Shaping an antibody Fv to a loop and helix of MazF

An exposed protein loop poses two chemical problems at once. Its nonpolar side chains favor burial, while its backbone and polar side chains need hydrogen-bond partners wherever water is displaced. The site considered here, on the toxin MazF from Actinomycetota, combines such a loop with short stretches of strand and one face of a helix.

The target sequence is: MNYRQGDIVFDRYPDPIGHDPAGSRPALVVSDDFFNMSTSMTLLCPITSSAHVFPLHIDLPSGLGVSGKVATEQLRAFDLNHRSPKVIDHLDPASETMRAVLECVKSFF

The starting Fv, with heavy-chain and light-chain variable domains, is: VH: QVQLVQSGGEVKKPGASVKVSCKASGYKYGILFVSWVRQAPGQGLEWMGWIVSPLDKSKYAQKVQGRVSMTIDTHTSTANMELRSLRSDDTAVYYCAKPSLAIFEGGSGDAMPVWGQGTTVTVSS VL: DVVMTQSPLSLPVTLGQPASISCRSSQSLLDSDGNTYLSWFQQRPGQSPRRLIYKVSNRASGVPDRFSGSGSGTDFTLKISRVEAEDVGVYYCMQDFLGVHTFGGGTKVEIK

Co-folded model of the target and the binder:
């Protein structure tokens, strides 16, 4: 049940009260493995297909099963055990892309 | 409140380079996003490019591509724009402007809410 | 690149009367996120530009409510409901949708 840094997750279940499309997007797990294991919480950045060029969006590399940009400005904490999203891909935590995402998130502080 | 303070005006000869600096006074965050805009005498505004640091991202206007370099020193919160191989039609007032990053500035994503005072660059033989 | 076309180029206005400035983009500025990436700027004589309107119709902080923006897709309008003396200057529309930013040619507002 523990998610790893770099996991790309997708919640296929809609918000039970709201409209379907507003709550479903792929997201990148950015919190490290120790945090994810110790807290049952996970920090996520959604992946967007928006055409708007925004400096806090980090392009995903080619070769993944999902395409788009990591929206670092939408960093959120979730109890993923409550939602149980499916892991649909994995971005290597040592990759240049993950490094860029983490540098962006760190610069918020 | 953030203020953008630019370096002083310069007179240059054709073929030289100029470096205009822009300090983001009162800015405390590790990300700095700066856009550069110039205005030739009696003319409208012309976008030159933007840079964001430390994300190592930039985009330059096609007209100045190959002649311009933009950098940000996040330690000093200072953006620099260097324009090389100057021509007489590069004579302009050069502005830095700071676009909104929604997280840090009220969540609006505003285009260029803060502008520097301008730096006059005159290119003449 | 997206071309931004403003009209008129010059707009003489009597104090207290309305003014209207048009801006047209060569392609839609509407994104799938529901936002439209069009802004308006004012440049008073001898001064730096300042932001008036962002995302079509949102007034920037400190901008008087006599300024309003409207439009959609490719056609946009800036209105001043009652022109005051301090409104003299050049007004620019700008798009920042696809990474390249483009200004309109400007509209010079003058008091008759």
């Amino acid at each position: 049940m523990n998610y790893r840094q770099g996991d790309i997750v997708f919640d296929r279940y809609p918000d039970p009260i709201g409209h379907d499309p507003a709550g479903s997007r792929p997201a990148l797990v950015v919190s490290d493995d120790f945090f994810n294991m110790s807290t049952s919480m996970t920090l996520l950045c959604p992946i967007t297909s928006s055409a708007h060029v925004f400096p806090l969006h980090i392009d995903l590399p080619s070769g993944l099963g999902v395409s788009g940009k990591v929206a670092t400005e939408q960093l959120r904490a979730f109890d993923l055990n409550h939602r149980s999203p499916k892991v649909i891909d994995h971005l290597d935590p040592a990759s240049e892309t993950m490094r860029a995402v983490l540098e962006c998130v760190k610069s918020f502080f | 409140q953030v203020q953008l303070v630019q370096s002083g005006g310069e007179v240059k000869k054709p073929g030289a380079s100029v470096k205009v600096s822009c300090k983001a006074s009162g800015y405390k965050y590790g990300i700095l996003f700066v856009s550069w805009v110039r205005q030739a005498p009696g003319q409208g505004l012309e976008w030159m490019g933007w840079i964001v640091s430390p994300l190592d991202k930039s985009k330059y206007a096609q007209k100045v591509q190959g002649r311009v370099s933009m950098t940000i020193d996040t330690h000093t919160s200072t953006a620099n724009m260097e324009l090389r191989s100057l021509r007489s039609d590069d004579t302009a007032v050069y502005y830095c402007a700071k676009p909104s990053l929604a997280i840090f500035e009220g969540g609006s994503g505003d285009a260029m809410p803060v502008w520097g005072q301008g730096t006059t660059v005159t290119v003449s033989s | 690149d997206v071309v931004m076309t403003q009209s008129p180029l010059s707009l003489p206005v009597t104090l207290g009367q309305p003014a209207s400035i048009s801006c047209r983009s060569s392609q839609s500025l509407l994104d799938s996120d529901g936002n439209t990436y069009l802004s308006w700027f004012q440049q008073r004589p001898g001064q730096s530009p300042r932001r008036l309107i962002y995302k079509v119709s949102n007034r920037a902080s400190g901008v008087p409510d006599r300024f309003s923006g409207s439009g959609s897709g490719t056609d946009f309008t800036l209105k001043i409901s009652r022109v005051e003396a301090e409104d003299v200057g050049v007004y620019y529309c700008m798009q920042d949708f696809l990474g390249v930013h483009t200004f309109g040619g400007g509209t010079k507002v003058e008091i008759k």

Residues are numbered sequentially along each chain, not by an antibody convention. All structures and binding changes described here are computed predictions, not measurements.

At the outset, the light chain meets target S50 through V53. The heavy chain covers target V53, P55 and L56 and reaches the helix at C104, S107 and F108. Each step edits the running best, initially this design, and is compared with it.

The first step, heavy-chain F33I/A111L, is a predicted improvement on the running best. In CDR-H1, F33 lies against target P55, whereas isoleucine reaches both P55 and L56. In CDR-H3, alanine makes no lasting contact, but leucine rests on target F54 and P55. Fuller coverage of this nonpolar stretch plausibly explains the gain, although the two contributions cannot be separated. Both edits are carried forward.

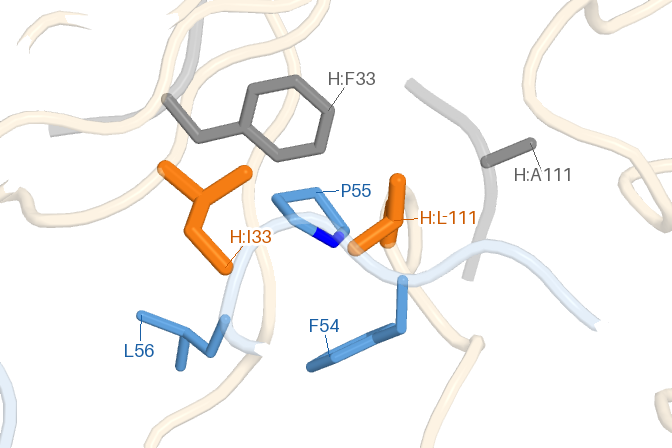
Heavy-chain F33I/A111L beside target F54, P55 and L56, with old side chains gray, new ones orange and target residues blue. Each close-up shows one of several predicted models, with close polar atoms joined by dashes; the text counts only contacts that most of the models share.

In the variant combining heavy-chain Y29F/V52R with light-chain D33N, predicted recognition of the target is poorer than in the running best. In CDR-H2, V52 nestles against target P55 and L56. Arginine instead hydrogen-bonds to the backbone of target P55 and H57 and touches I58. The pose shifts, and heavy-chain K57 loses its bonds to those same residues, so arginine seems to replace existing bonds rather than add any. Heavy-chain F29 gains contact with target K106, and light-chain N33 trades contact with target S50 for a hydrogen bond to T48.

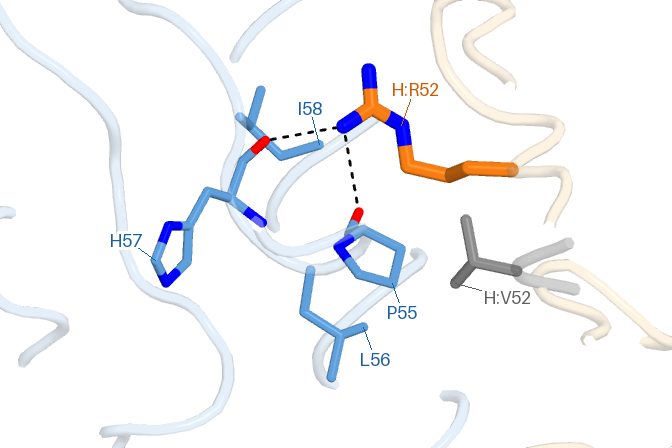
Heavy-chain V52R with target P55, L56, H57 and I58.

With only heavy-chain V52R and light-chain D33N, the complex is again predicted to bind less tightly than the running best. The same shift occurs, R52 takes over the bonds of heavy-chain K57, and heavy-chain L55 leaves target I58, as in the previous step. The loss therefore does not require Y29F.

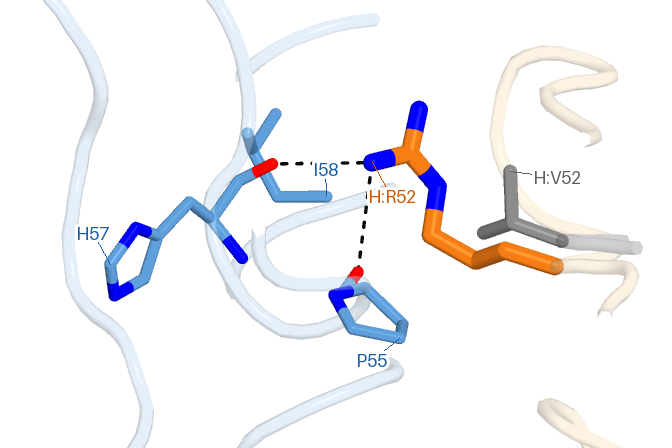
Heavy-chain V52R near target P55, H57 and I58, with the old binder laid onto the new pose.

For heavy-chain L55M with light-chain G99L, predicted affinity is severely compromised. L55 ordinarily sits against target I58 and C104, while G99, in CDR-L3, just grazes target V53. Methionine is more flexible than leucine, and replacing glycine adds bulk and restricts the backbone. Either could matter, but the variant cannot be placed reliably on the target, so the cause remains open.

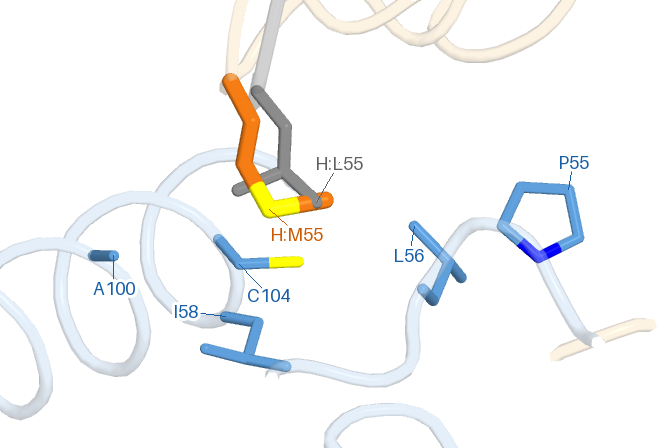
Heavy-chain L55M with target P55, L56, I58, A100 and C104.

The heavy-chain S53A/E105R variant is expected to be better able to bind the target. Position 53 makes no consistent contact with either side chain, and R105 only brushes target R76, which does not explain the gain. The effect may be indirect, because the neighboring CDR-H3 residues I103 and F104 now settle against target F54 and F108, respectively. Both edits join the running best.

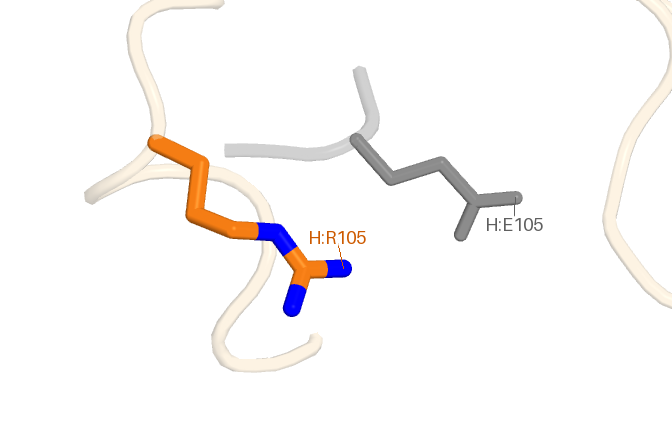
Heavy-chain E105R, with the old binder laid onto the new pose and no target residue near enough to draw.

Heavy-chain V52R/D110T with light-chain D33N gives a large predicted regression from the running best. R52 again exchanges nonpolar contact with target P55 and L56 for backbone hydrogen bonds, while position 110 skims target F54 before and after. In the shifted pose, heavy-chain K57 forms a salt bridge with target D59, but heavy-chain L32 leaves target F108 and heavy-chain P54 leaves target C104 and S107. The new polar contacts apparently do not repay the altered fit against the helix.

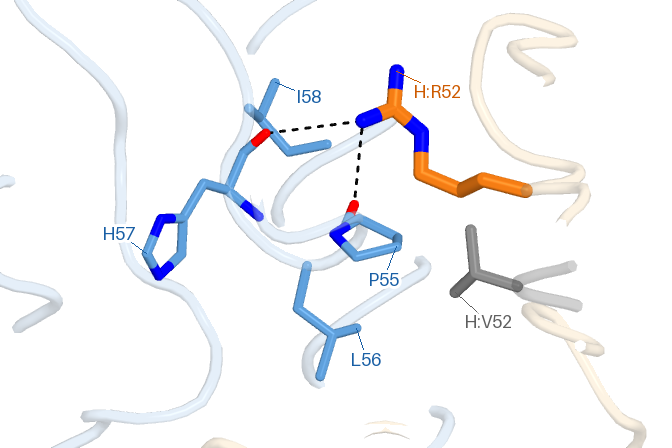
Heavy-chain V52R shown against target P55, L56, H57 and I58.

With heavy-chain V52S and light-chain F97S, modelled recognition is poorer than in the running best. S52 hydrogen-bonds to the target P55 backbone, and heavy-chain K57 loses its own bond there. In CDR-L3, F97 lies against target A51 and H52 and forms a backbone-to-backbone hydrogen bond with V53. Serine keeps none of these contacts, which suggests that a side chain can help hold its own backbone in register.

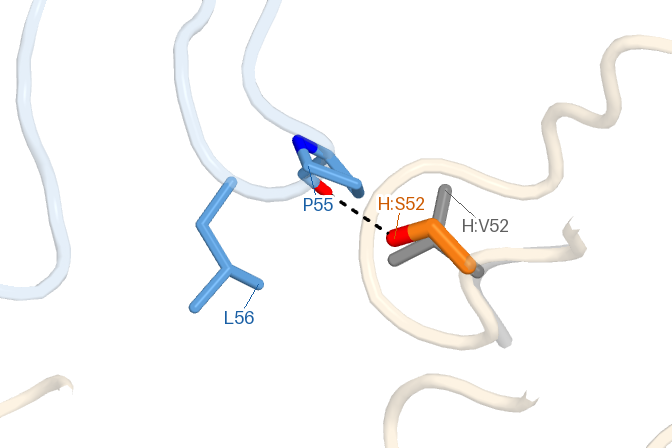
Heavy-chain V52S with target P55 and L56.

The variant with heavy-chain G109A and light-chain F97S is predicted to bind far less tightly than the running best. G109 lies at the fringe of target H52 and F54, where even a methyl group might disturb CDR-H3, and F97S again removes the aromatic ring. No dependable pose emerges, so these explanations remain conjecture.

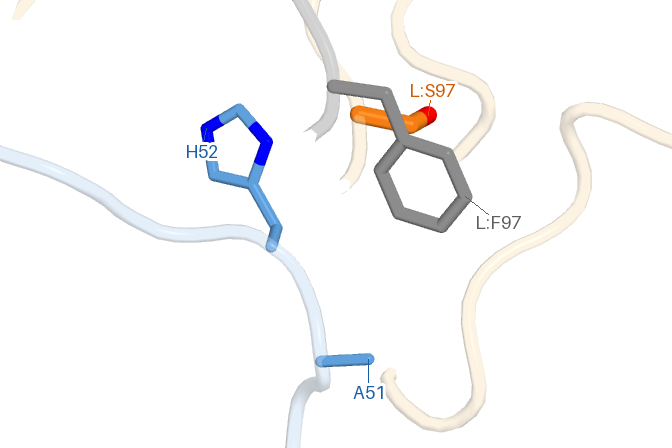
Light-chain F97S with target A51 and H52.

For heavy-chain S108M with light-chain F97M, computed affinity falls sharply. Methionine at 97 preserves the contacts of phenylalanine, including the backbone bond, although light-chain L98 loses target A51. In CDR-H3, S108 touches target F54, but the longer M108 finds no stable partner. A larger hydrophobic side chain need not bury more surface, though either edit could be responsible for the loss.

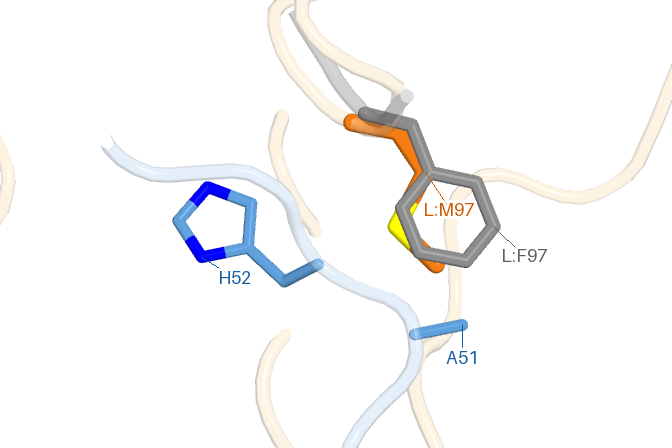
Light-chain F97M with target A51 and H52.

Heavy-chain P54D/L111Y is expected to leave the binder much less able to bind. Y111 keeps the contacts of leucine with target F54 and P55 and adds a hydrogen bond to the V53 backbone. Heavy-chain P54, however, rests on target C104 and S107, and aspartate gives up both. Exchanging a rigid, nonpolar ring for a negative charge near target E103 is a plausible cause, but the tyrosine is not tested separately.

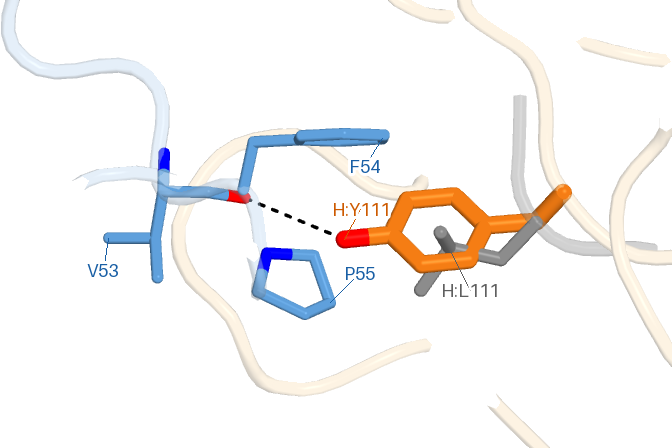
Heavy-chain L111Y with target V53, F54 and P55.

Light-chain D31E/F97L is a large predicted regression from the running best. In CDR-L1, D31 hydrogen-bonds to target S50 and the A51 backbone. Glutamate, one methylene longer, bonds to target H52 instead. L97 loses the contacts of phenylalanine, including the backbone bond to target V53, so hydrophobic character alone seems insufficient there.

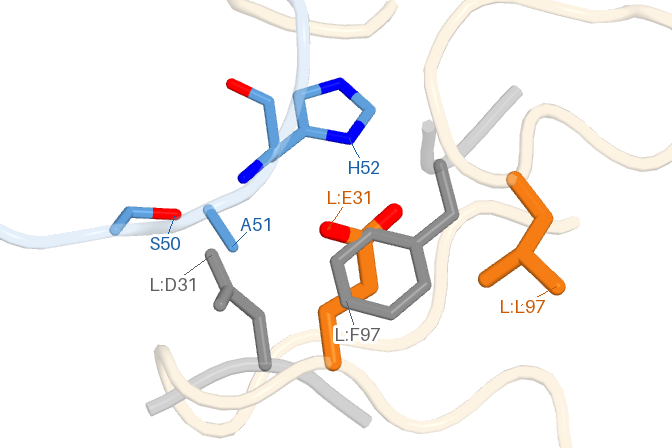
Light-chain D31E/F97L with target S50, A51 and H52.

In the variant with heavy-chain I31G/D56S and light-chain D33N, predicted recognition is improved over the running best. Neither heavy-chain position has a persistent contact before or after the edit. N33 only skirts target R25, T48 and S50, and light-chain D31 loses its bond to target A51, so the contacts do not account for the gain. All three edits are kept. Since D33N is acceptable here, suspicion for its earlier losses falls more heavily on V52R.

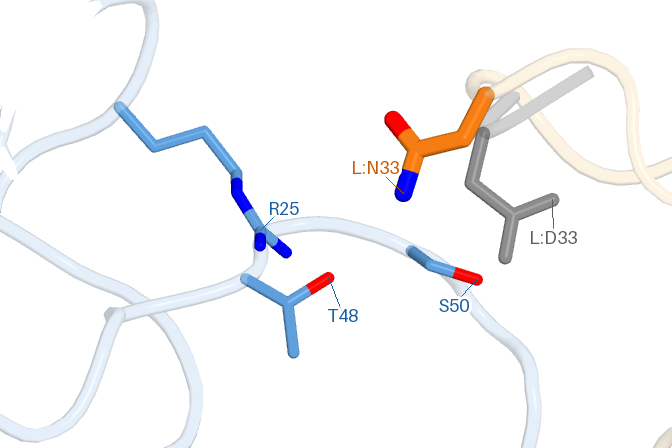
Light-chain D33N with target R25, T48 and S50.

The light-chain N33D/F97S variant is predicted to bind far less tightly than the running best. The restored aspartate hydrogen-bonds to target S50, but S97 again lets go of target A51, H52 and V53. Because earlier running bests tolerate D33, loss of the phenylalanine is the likelier main cause.

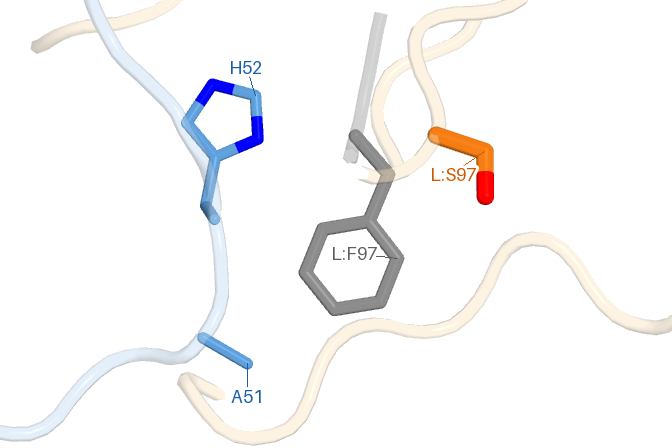
Light-chain F97S shown against target A51 and H52.

For heavy-chain V52R/D110T with light-chain H101T, predicted affinity is greatly compromised. T110 merely brushes target F54, and position 101 has no regular contact in either form. R52 loses the contact of valine with target L56 and claims the backbone of P55 and H57. Heavy-chain K57 surrenders both bonds and pairs with target D59, again suggesting competition between the two basic side chains.

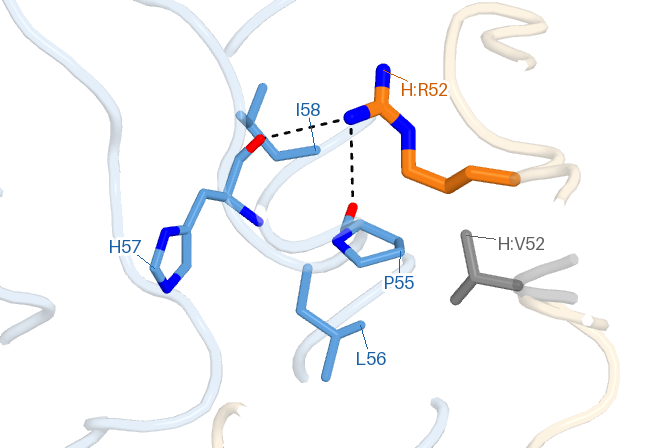
Heavy-chain V52R among target P55, L56, H57 and I58.

The best design overall carries heavy-chain I31G/F33I/S53A/D56S/E105R/A111L and light-chain D33N. It is predicted to bind far better than the starting Fv, with moderate confidence in the modelled interface.

Its sequence is: VH: QVQLVQSGGEVKKPGASVKVSCKASGYKYGGLIVSWVRQAPGQGLEWMGWIVAPLSKSKYAQKVQGRVSMTIDTHTSTANMELRSLRSDDTAVYYCAKPSLAIFRGGSGDLMPVWGQGTTVTVSS VL: DVVMTQSPLSLPVTLGQPASISCRSSQSLLDSNGNTYLSWFQQRPGQSPRRLIYKVSNRASGVPDRFSGSGSGTDFTLKISRVEAEDVGVYYCMQDFLGVHTFGGGTKVEIK

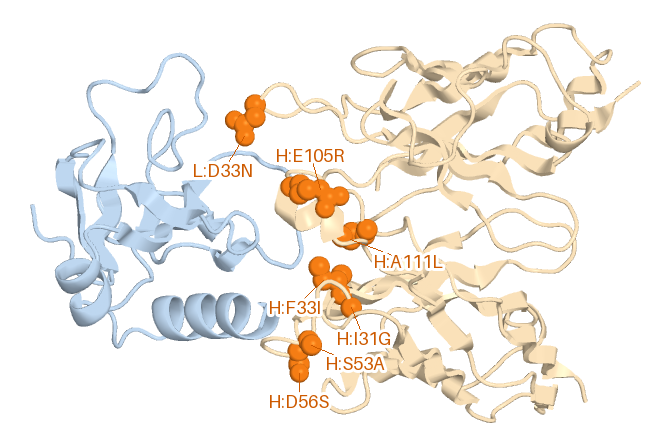
The whole final complex, with the target pale blue, the binder pale orange and side chains that differ from the start as orange spheres.

The predictions favor a binder that covers target F54, P55 and L56 with aliphatic side chains, as heavy-chain I33, V52, I103 and L111 do, while heavy-chain K57 bonds to the adjacent backbone. Against the helix, they favor nonpolar residues: heavy-chain P54 at target C104, L55 at A100, and F104 at F108. At target S50 through V53, they favor the short carboxylate of light-chain D31 and the aromatic ring of light-chain F97, together with its backbone hydrogen bond.

The predictions disfavor polar replacements for heavy-chain V52, a charge at heavy-chain position 54, and replacement of light-chain F97, and they give no support to added bulk at heavy-chain positions 108 and 109. These preferences are inferred from combined edits, but they share a theme: new hydrogen bonds do not appear to pay when they come at the expense of an established nonpolar fit.